Researcher: The target is a bacterial protein containing a HicB-like antitoxin domain. Its sequence is: MLKNLDRVKVVLKNGEDGYILAECPSIPGCRSQGKTRAEAITNIREAAELCLDVRRGEGWPLFEEPHTPIDPRADVIELEL

The starting binder is an antibody Fv: VH: EVQLVQSGAEVKKPGESLKISCKGSGYDFTTYNIGWVRQMPGKGLEWMGIILLLIDLKRYSPSFQGQVTISADKSITTAYLQWSSLKASDTAMYYCARRNDGSALKYWGQGTLVTVSS VL: DIVMTQTPLSSPVTLGQPASISCRSSQSLLYSRDINLLSWLQQRPGQPPRLLIYDASDRASGVPDRFSGSGAGTDFTLKISRVEAEDVGVYYCMQARRIPRTFGGGTKVEIK

Backbone model:
């Protein structure tokens, strides 16, 4: 059985100049980038950790419903936090 | 080659303000975050906080919350650590650091020695 | 906050002999199924810290193979198989599992 249930969806997109853009739709403002997919994923993990730490400190809901539904064809991963 | 180059040593008096800098080069400055680490004379390393440059978000260790300000100017690829009113207990070496592709602090500035004495 | 406890505080070692440094965390540093977010740093006198080991056991680029890291969960060890004069300095463990990041208190390695 899963020991850690703290997972978040990450959407990856190709950006300008060969960058990979990453964002967490359920965490407002949580974005990162990288020159490779692996780099962008590592960077979004740190961004998510810190964005959630802000939200926890403010007493806000940790997650919010995305304004736009995630495209089911999008490059989406689940990221353990 | 990733490099972090810090501003030079400072000698200050209690109550004065100070802003020290950390200039990053050899990588896309906004892609990676910059952390700050304090080392008091003869003591160990203390994580002070971090700035997420892409989204301009900062977090501090509880011991440093309200004691310092972390900021950055992306146009000149520079992060800052600043005090509005220095205390003698702020005497220390200050490092900026950037992580590797994982979670470890691989790249370190050369350090900025801040001396605060009356 | 995760408390990191290092032992010993000081490790005087004869040249060519091994050294072993322990780091214990107050909470598990395990991320996912098999990655422990624990690193080891070396600080030579008058120098900034230098990354030696990341993810508990992976050597950073350019680090000699006499340095090895092991452990999991809450108990970690840095070993130097044969201490050389250039290994004099203070060694720190650091956890990156939680915010704030925290360091161990350091272990001074010196030649006796």
């Amino acid at each position: 059985m899963l020991k850690n249930l703290d997972r978040v969806k990450v959407v990856l997109k190709n950006g300008e100049d060969g960058y990979i853009l990453a964002e967490c739709p359920s965490i407002p403002g949580c974005r990162s980038q990288g020159k490779t997919r692996a780099e962008a994923i590592t960077n979004i993990r740190e961004a998510a950790e810190l964005c959630l730490d802000v939200r926890r400190g403010e007493g806000w809901p940790l997650f919010e419903e995305p304004h736009t539904p995630i495209d089911p064809r999008a490059d989406v991963i689940e990221l353990e936090l | 080659e990733v490099q972090l180059v810090q501003s030079g040593a400072e000698v200050k008096k209690p109550g004065e303000s100070l802003k020290i800098s950390c200039k990053g080069s050899g990588y896309d400055f906004t892609t990676y975050n910059i952390g700050w680490v304090r080392q008091m004379p003869g003591k160990g390393l203390e994580w002070m906080g971090i700035i997420l440059l892409l989204i301009d978000l900062k977090r501090y260790s509880p011991s440093f919350q309200g004691q310092v300000t972390i900021s950055a100017d992306k146009s000149i690829t520079t992060a800052y650590l600043q005090w509005s009113s220095l205390k003698a207990s702020d005497t220390a070496m200050y490092y900026c650091a950037r992580r590797n592709d994982g979670s470890a602090l691989k790249y370190w500035g050369q350090g900025t020695l801040v001396t605060v004495s009356s | 906050d995760i408390v990191m406890t290092q032992t010993p505080l000081s490790s005087p070692v004869t040249l060519g002999q091994p050294a072993s440094i322990s780091c214990r965390s107050s909470q598990s540093l395990l991320y996912s199924r098999d990655i422990n977010l624990l690193s080891w740093l070396q600080q030579r006198p008058g120098q900034p810290p230098r990354l030696l080991i990341y993810d508990a056991s992976d050597r950073a680029s350019g680090v000699p193979d006499r340095f090895s890291g092991s452990g999991a969960g809450t108990d970690f060890t840095l070993k130097i198989s044969r201490v050389e004069a250039e290994d004099v300095g203070v060694y720190y463990c650091m956890q990156a599992r939680r915010i704030p990041r925290t360091f161990g208190g350091g272990t001074k390695v010196e030649i006796k």

Where does it sit?

Modeller: On a helix bearing acidic and hydrophobic side chains, on neighbouring strands, and on the target's C-terminal end. All structures and outcomes here come from comparing computed predictions, and none is measured. Numbering is sequential along each chain. Binder residues are marked VH or VL, and the rest are the target's.

Researcher: The first step changes VH Arg99 to Tyr and VL Arg98 to Leu. Does that lose or gain affinity?

Modeller: It is predicted to lose a great deal. VH Arg99, in CDR-H3, forms a salt bridge with Glu46 and a hydrogen bond with Asn43, while VL Arg98 only grazes Glu49. The variant cannot be placed reliably, so its contacts are unknown. Removing positive charge beside an acidic helix is a plausible cause. The starting design remains the running best.

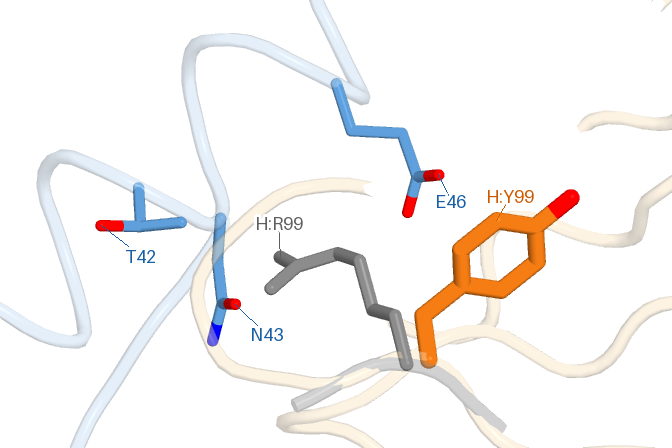
VH Arg99 to Tyr, overlaid on the earlier pose, with the old side chain gray, the new one orange, and target Thr42, Asn43 and Glu46 blue. Dashes in these pictures mark polar contacts in a single prediction; the text goes by what most predictions agree on, which may be fewer bonds.

Researcher: What is your verdict on VH Leu52 to Val, VH Leu54 to Asn and VH Asp101 to Phe: help, hindrance or neither?

Modeller: A large predicted hindrance, so they are dropped. In CDR-H2, VH Val52 keeps Leu50 but loses Ala47, and VH Asn54 trades packing along Arg31, Ser32 and Gln33 for a hydrogen bond to the Arg31 backbone. VH Phe101 loses a backbone hydrogen bond to Thr42, and VL Arg101 loses its salt bridge with Glu49. Poorer strand packing may matter, but no edit is isolated.

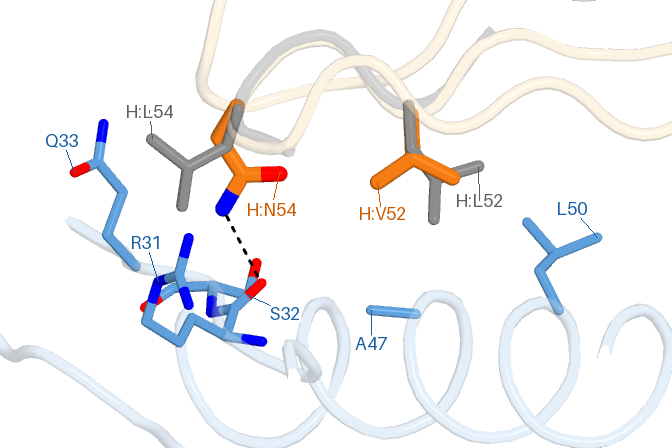
VH Leu54 to Asn and VH Leu52 to Val, with target Arg31, Ser32, Gln33, Ala47 and Leu50.

Researcher: Judge VH Asp28 to Ser with VH Leu54 to Phe: does binding drop?

Modeller: No, predicted binding climbs, and this becomes the running best. The partners are unchanged: VH Ser28 still packs against and hydrogen-bonds to Tyr19, and VH Phe54 lies along Arg31, Ser32 and Gln33. A flat ring may cover that strand better, though either edit could be responsible.

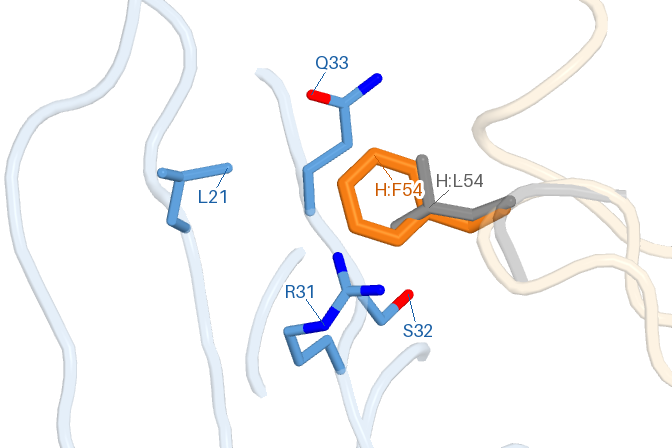
VH Leu54 to Phe, with target Leu21, Arg31, Ser32 and Gln33.

Researcher: Does VL Ser32 to Gly strengthen or weaken the complex?

Modeller: Neither, as modelled, so the running best stands. This CDR-L1 residue bonds to Glu80 through its backbone, which glycine can also do. VL Ile99 loses contact with Asp53 at no apparent cost.

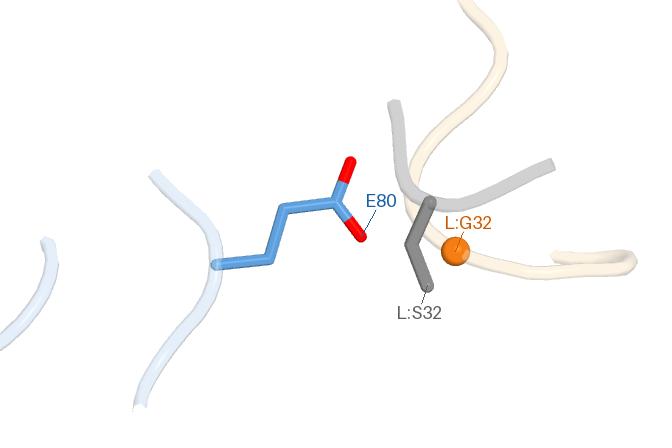
VL Ser32 to Gly, with target Glu80.

Researcher: Does VH Ser28 to Ile raise, lower or preserve binding?

Modeller: It lowers predicted binding and is not kept. Isoleucine in this CDR-H1 position still rests against Tyr19 but has no hydroxyl to hydrogen-bond with it, and VL Ile99 again leaves Asp53. A small polar residue seems to suit the spot better.

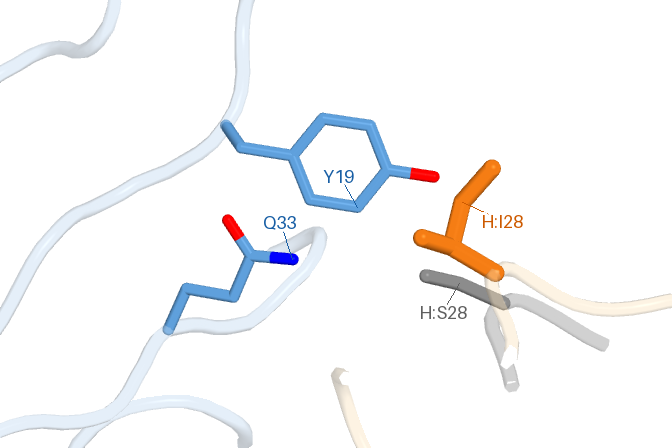
VH Ser28 to Ile, with target Tyr19 and Gln33.

Researcher: With VH Asp101 to Gly, VH Lys106 to Gly and VL Ser32 to Gly, is affinity lost or gained?

Modeller: Gained, in the prediction, and all three carry forward. VH Asp101 holds a negative charge near Glu39, so glycine plausibly relieves repulsion, although the backbone bond to Thr42 goes. The earlier phenylalanine also removed that charge, but with added bulk and different companion edits. VH position 106 has no stable contact either way, and VL Gly32, neutral alone, keeps its bond to Glu80.

Elsewhere, VH Arg99 now packs against Glu46 and VL Arg97 gains a salt bridge with Glu80. VH Ser28 loses its hydrogen bond to Tyr19, while VL Tyr31 comes off Leu81 and VL Ile99 off Asp53. No single edit can claim the gain.

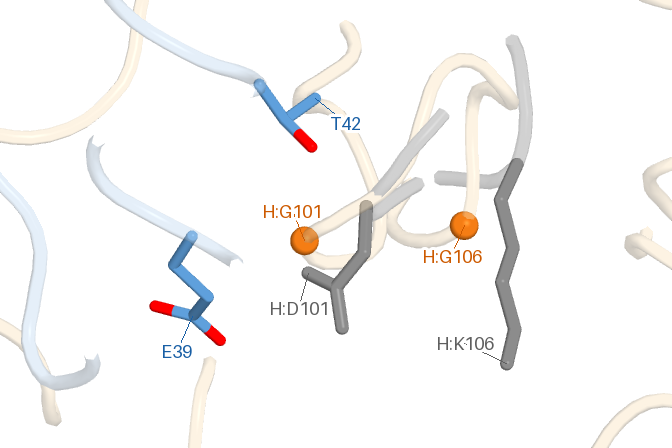
VH Asp101 to Gly and VH Lys106 to Gly, with target Glu39 and Thr42.

Researcher: Is VL Ile99 to Leu a help, a hindrance or neither?

Modeller: Neither, really, by the prediction, so isoleucine stays. Both isomers sit against Glu49 and Leu50, suggesting that this CDR-L3 position accepts either branching pattern.

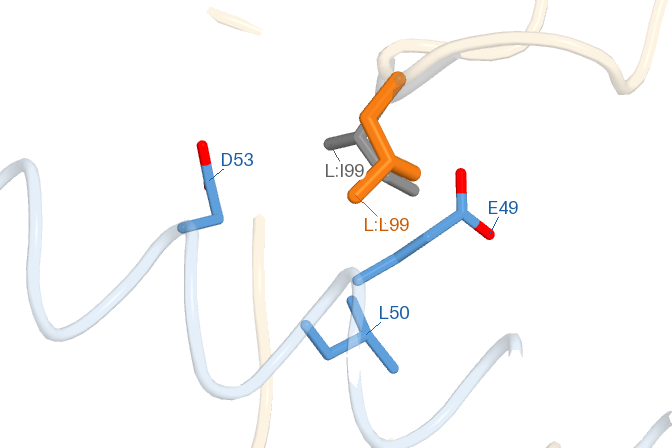
VL Ile99 to Leu, with target Glu49, Leu50 and Asp53.

Researcher: Judge VH Thr30 to Ile, VH Leu57 to Met and VH Arg99 to Thr: does binding drop?

Modeller: Yes, modelled binding drops, and the edits are discarded. VH position 30 only brushes Gln33 either way. VH Met57 keeps Leu50 and Cys51 but loses Val54. VH Thr99, short and uncharged, gives up the bonds to Asn43 and Glu46. VL Gly32 and VL Arg97 also lose their bonds to the target's C-terminal end. The missing arginine is a likely contributor, though this step cannot separate it out.

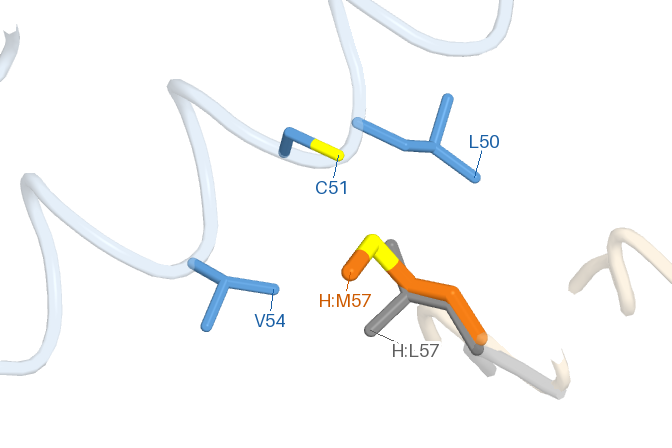
VH Leu57 to Met, with target Leu50, Cys51 and Val54.

Researcher: Does VL Tyr31 to Trp strengthen or weaken the complex?

Modeller: It is predicted to do neither, so tyrosine stays. Tryptophan keeps the packing against Arg45 and Glu80 and the hydrogen bond to the Glu80 backbone, and also reaches Leu79. Meanwhile VL Arg101 comes close to the similarly charged Arg45, which may offset the extra contact.

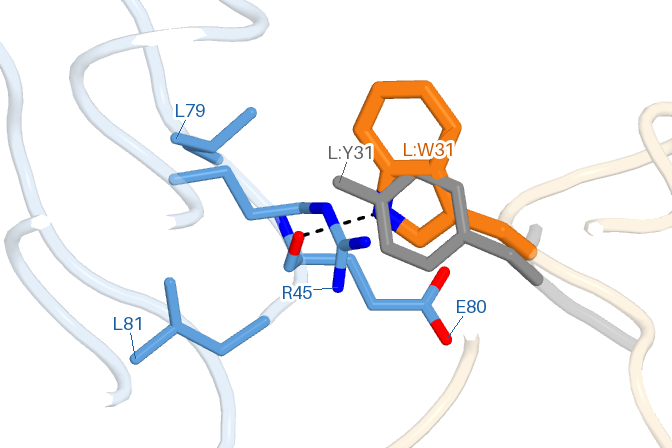
VL Tyr31 to Trp, with target Arg45, Leu79, Glu80 and Leu81.

Researcher: Tell me whether VH Ile55 to Trp raises, lowers or preserves binding.

Modeller: It lowers computed binding sharply and is rejected. Isoleucine leans on Arg31. Tryptophan instead contacts Gly29, Cys30 and Cys51 and hydrogen-bonds to the Gly29 backbone. VH Asn33 and VL Arg98 gain contacts too, but VH Arg59 loses Val54. The bulky ring may disturb the fit of CDR-H2, although the contacts alone do not explain so large a loss.

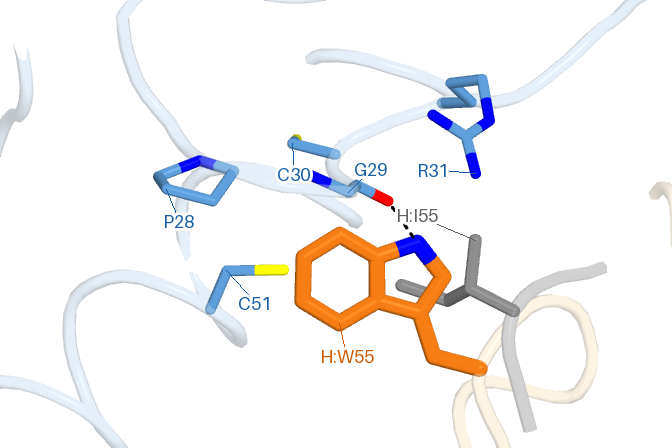
VH Ile55 to Trp, with target Pro28, Gly29, Cys30, Arg31 and Cys51.

Researcher: Take VH Ser28 to Asp, VH Phe54 to Leu and VL Ala96 to Tyr. Does that lose or gain affinity against the running best?

Modeller: It loses predicted affinity, so none is kept. VH Asp28 hydrogen-bonds to Tyr19 and Gln33, VH Leu54 touches the same strand residues as phenylalanine, and VL Tyr96 loses alanine's faint contact with Arg45. The VH edits undo the pair that helped earlier, which fits the loss, but the VL edit may contribute.

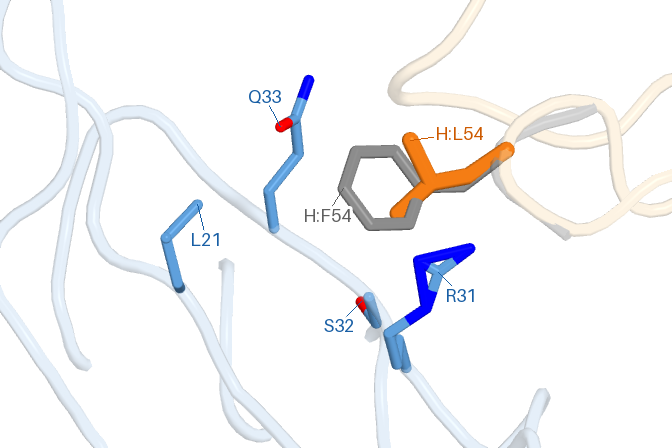
VH Phe54 to Leu, with target Leu21, Arg31, Ser32 and Gln33.

Researcher: And your verdict on VH Phe54 to Leu, VH Arg99 to Thr and VL Ile99 to Leu: help, hindrance or neither?

Modeller: A predicted hindrance, leaving the running best unchanged. VH Leu54 keeps its strand partners, but VH Thr99 loses the bonds to Asn43 and Glu46, and VL Arg97 loses its bridge to Glu80. New packing of VL Leu99 against Asp53 and VL Tyr31 against Leu81 does not compensate. Since the VL edit is neutral alone, suspicion falls on the VH pair.

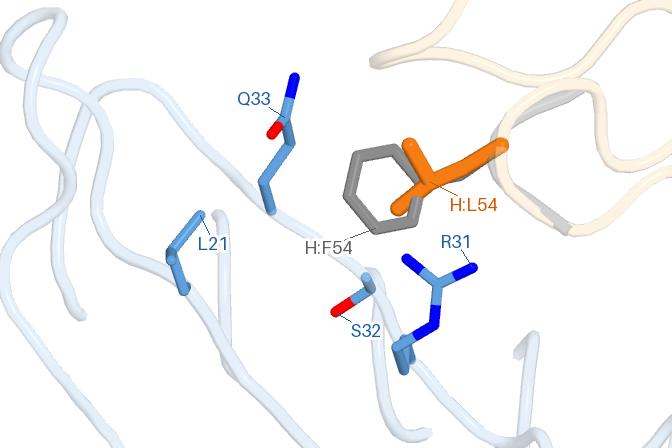
VH Phe54 to Leu, beside target Leu21, Arg31, Ser32 and Gln33.

Researcher: Judge VH Tyr32 to His, VH Gly102 to His and VL Arg101 to Lys: does binding drop?

Modeller: Yes, it is predicted to drop, so these are set aside. VH His32 touches Glu39 without tyrosine's hydrogen bond, and VH His102, like glycine, only skims Thr42. VL Lys101 keeps the salt bridge with Glu46 but loses the one with Glu49, perhaps because lysine lacks arginine's broad charged head. VL Ile99 picks up Asp53. Either lost polar contact could account for the result.

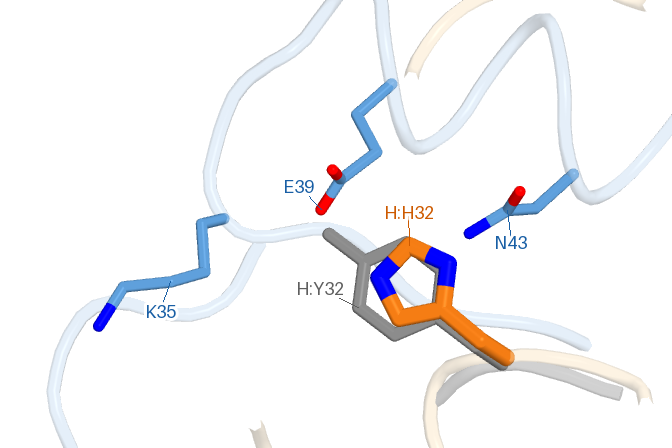
VH Tyr32 to His, with target Lys35, Glu39 and Asn43.

Researcher: Does VL Arg33 to Glu strengthen or weaken the complex?

Modeller: Neither, as computed, and arginine stays. Neither side chain makes lasting contact with the target, which probably explains why even a charge reversal matters so little.

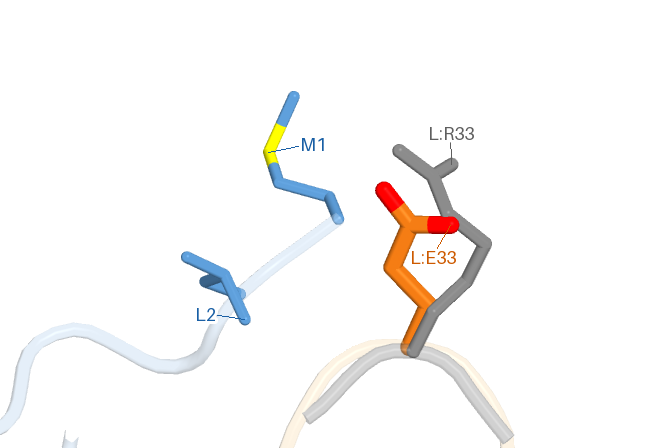
VL Arg33 to Glu, with target Met1 and Leu2.

Researcher: Does VH Leu52 to Ala raise, lower or preserve binding?

Modeller: It raises predicted binding and joins the running best. Leucine packs against Ala47 and Leu50, whereas alanine hardly reaches Leu50, but VH Arg59 gains a hydrogen bond to the Asp53 backbone. Less bulk may let CDR-H2 settle better against the helix. The earlier valine came with two other edits, so that loss does not show a need for bulk here.

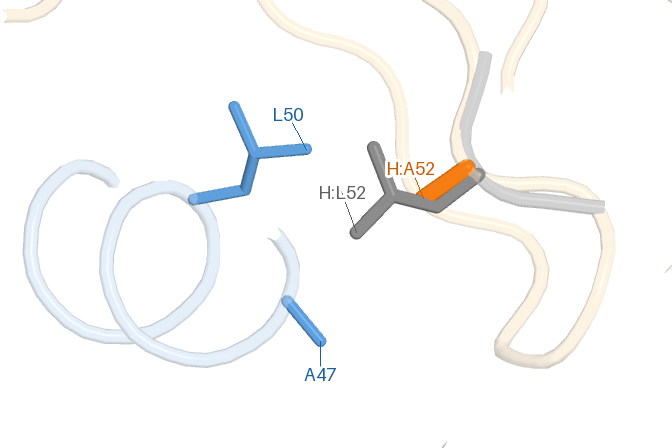
VH Leu52 to Ala, with target Ala47 and Leu50.

Researcher: Which design is best overall?

Modeller: That one, predicted to bind far better than the start. It carries VH Asp28 to Ser, VH Leu52 to Ala, VH Leu54 to Phe, VH Asp101 to Gly, VH Lys106 to Gly and VL Ser32 to Gly, and its interface is modelled with confidence. Its sequence is: VH: EVQLVQSGAEVKKPGESLKISCKGSGYSFTTYNIGWVRQMPGKGLEWMGIIALFIDLKRYSPSFQGQVTISADKSITTAYLQWSSLKASDTAMYYCARRNGGSALGYWGQGTLVTVSS VL: DIVMTQTPLSSPVTLGQPASISCRSSQSLLYGRDINLLSWLQQRPGQPPRLLIYDASDRASGVPDRFSGSGAGTDFTLKISRVEAEDVGVYYCMQARRIPRTFGGGTKVEIK

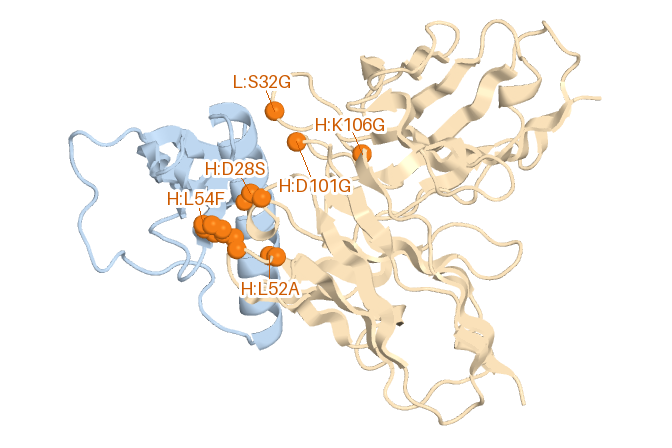
The whole final complex, with the target pale blue, the binder pale orange and side chains that differ from the start as orange spheres.

Researcher: What does this target want from a binder?

Modeller: The predictions favor arginines facing its acidic residues: VH Arg99 at Glu46, VL Arg101 at Glu46 and Glu49, VH Arg59 at Asp53, and VL Arg97 at Glu80. They favor aromatic rings at VH Phe54 along the strand, VH Tyr32 at Glu39, and VL position 31, where tyrosine and tryptophan do about equally well. Aliphatic VH Ile50, VH Leu57 and VL Ile99 surround Leu50.

Small residues are favored at VH position 52 and, on evidence from combined edits, VH position 101, with a small polar one at VH position 28. The predictions argue against tryptophan at VH position 55 and isoleucine at VH position 28. Less directly, they argue against placing an acid beside Glu39 or replacing the arginines that meet Glu46.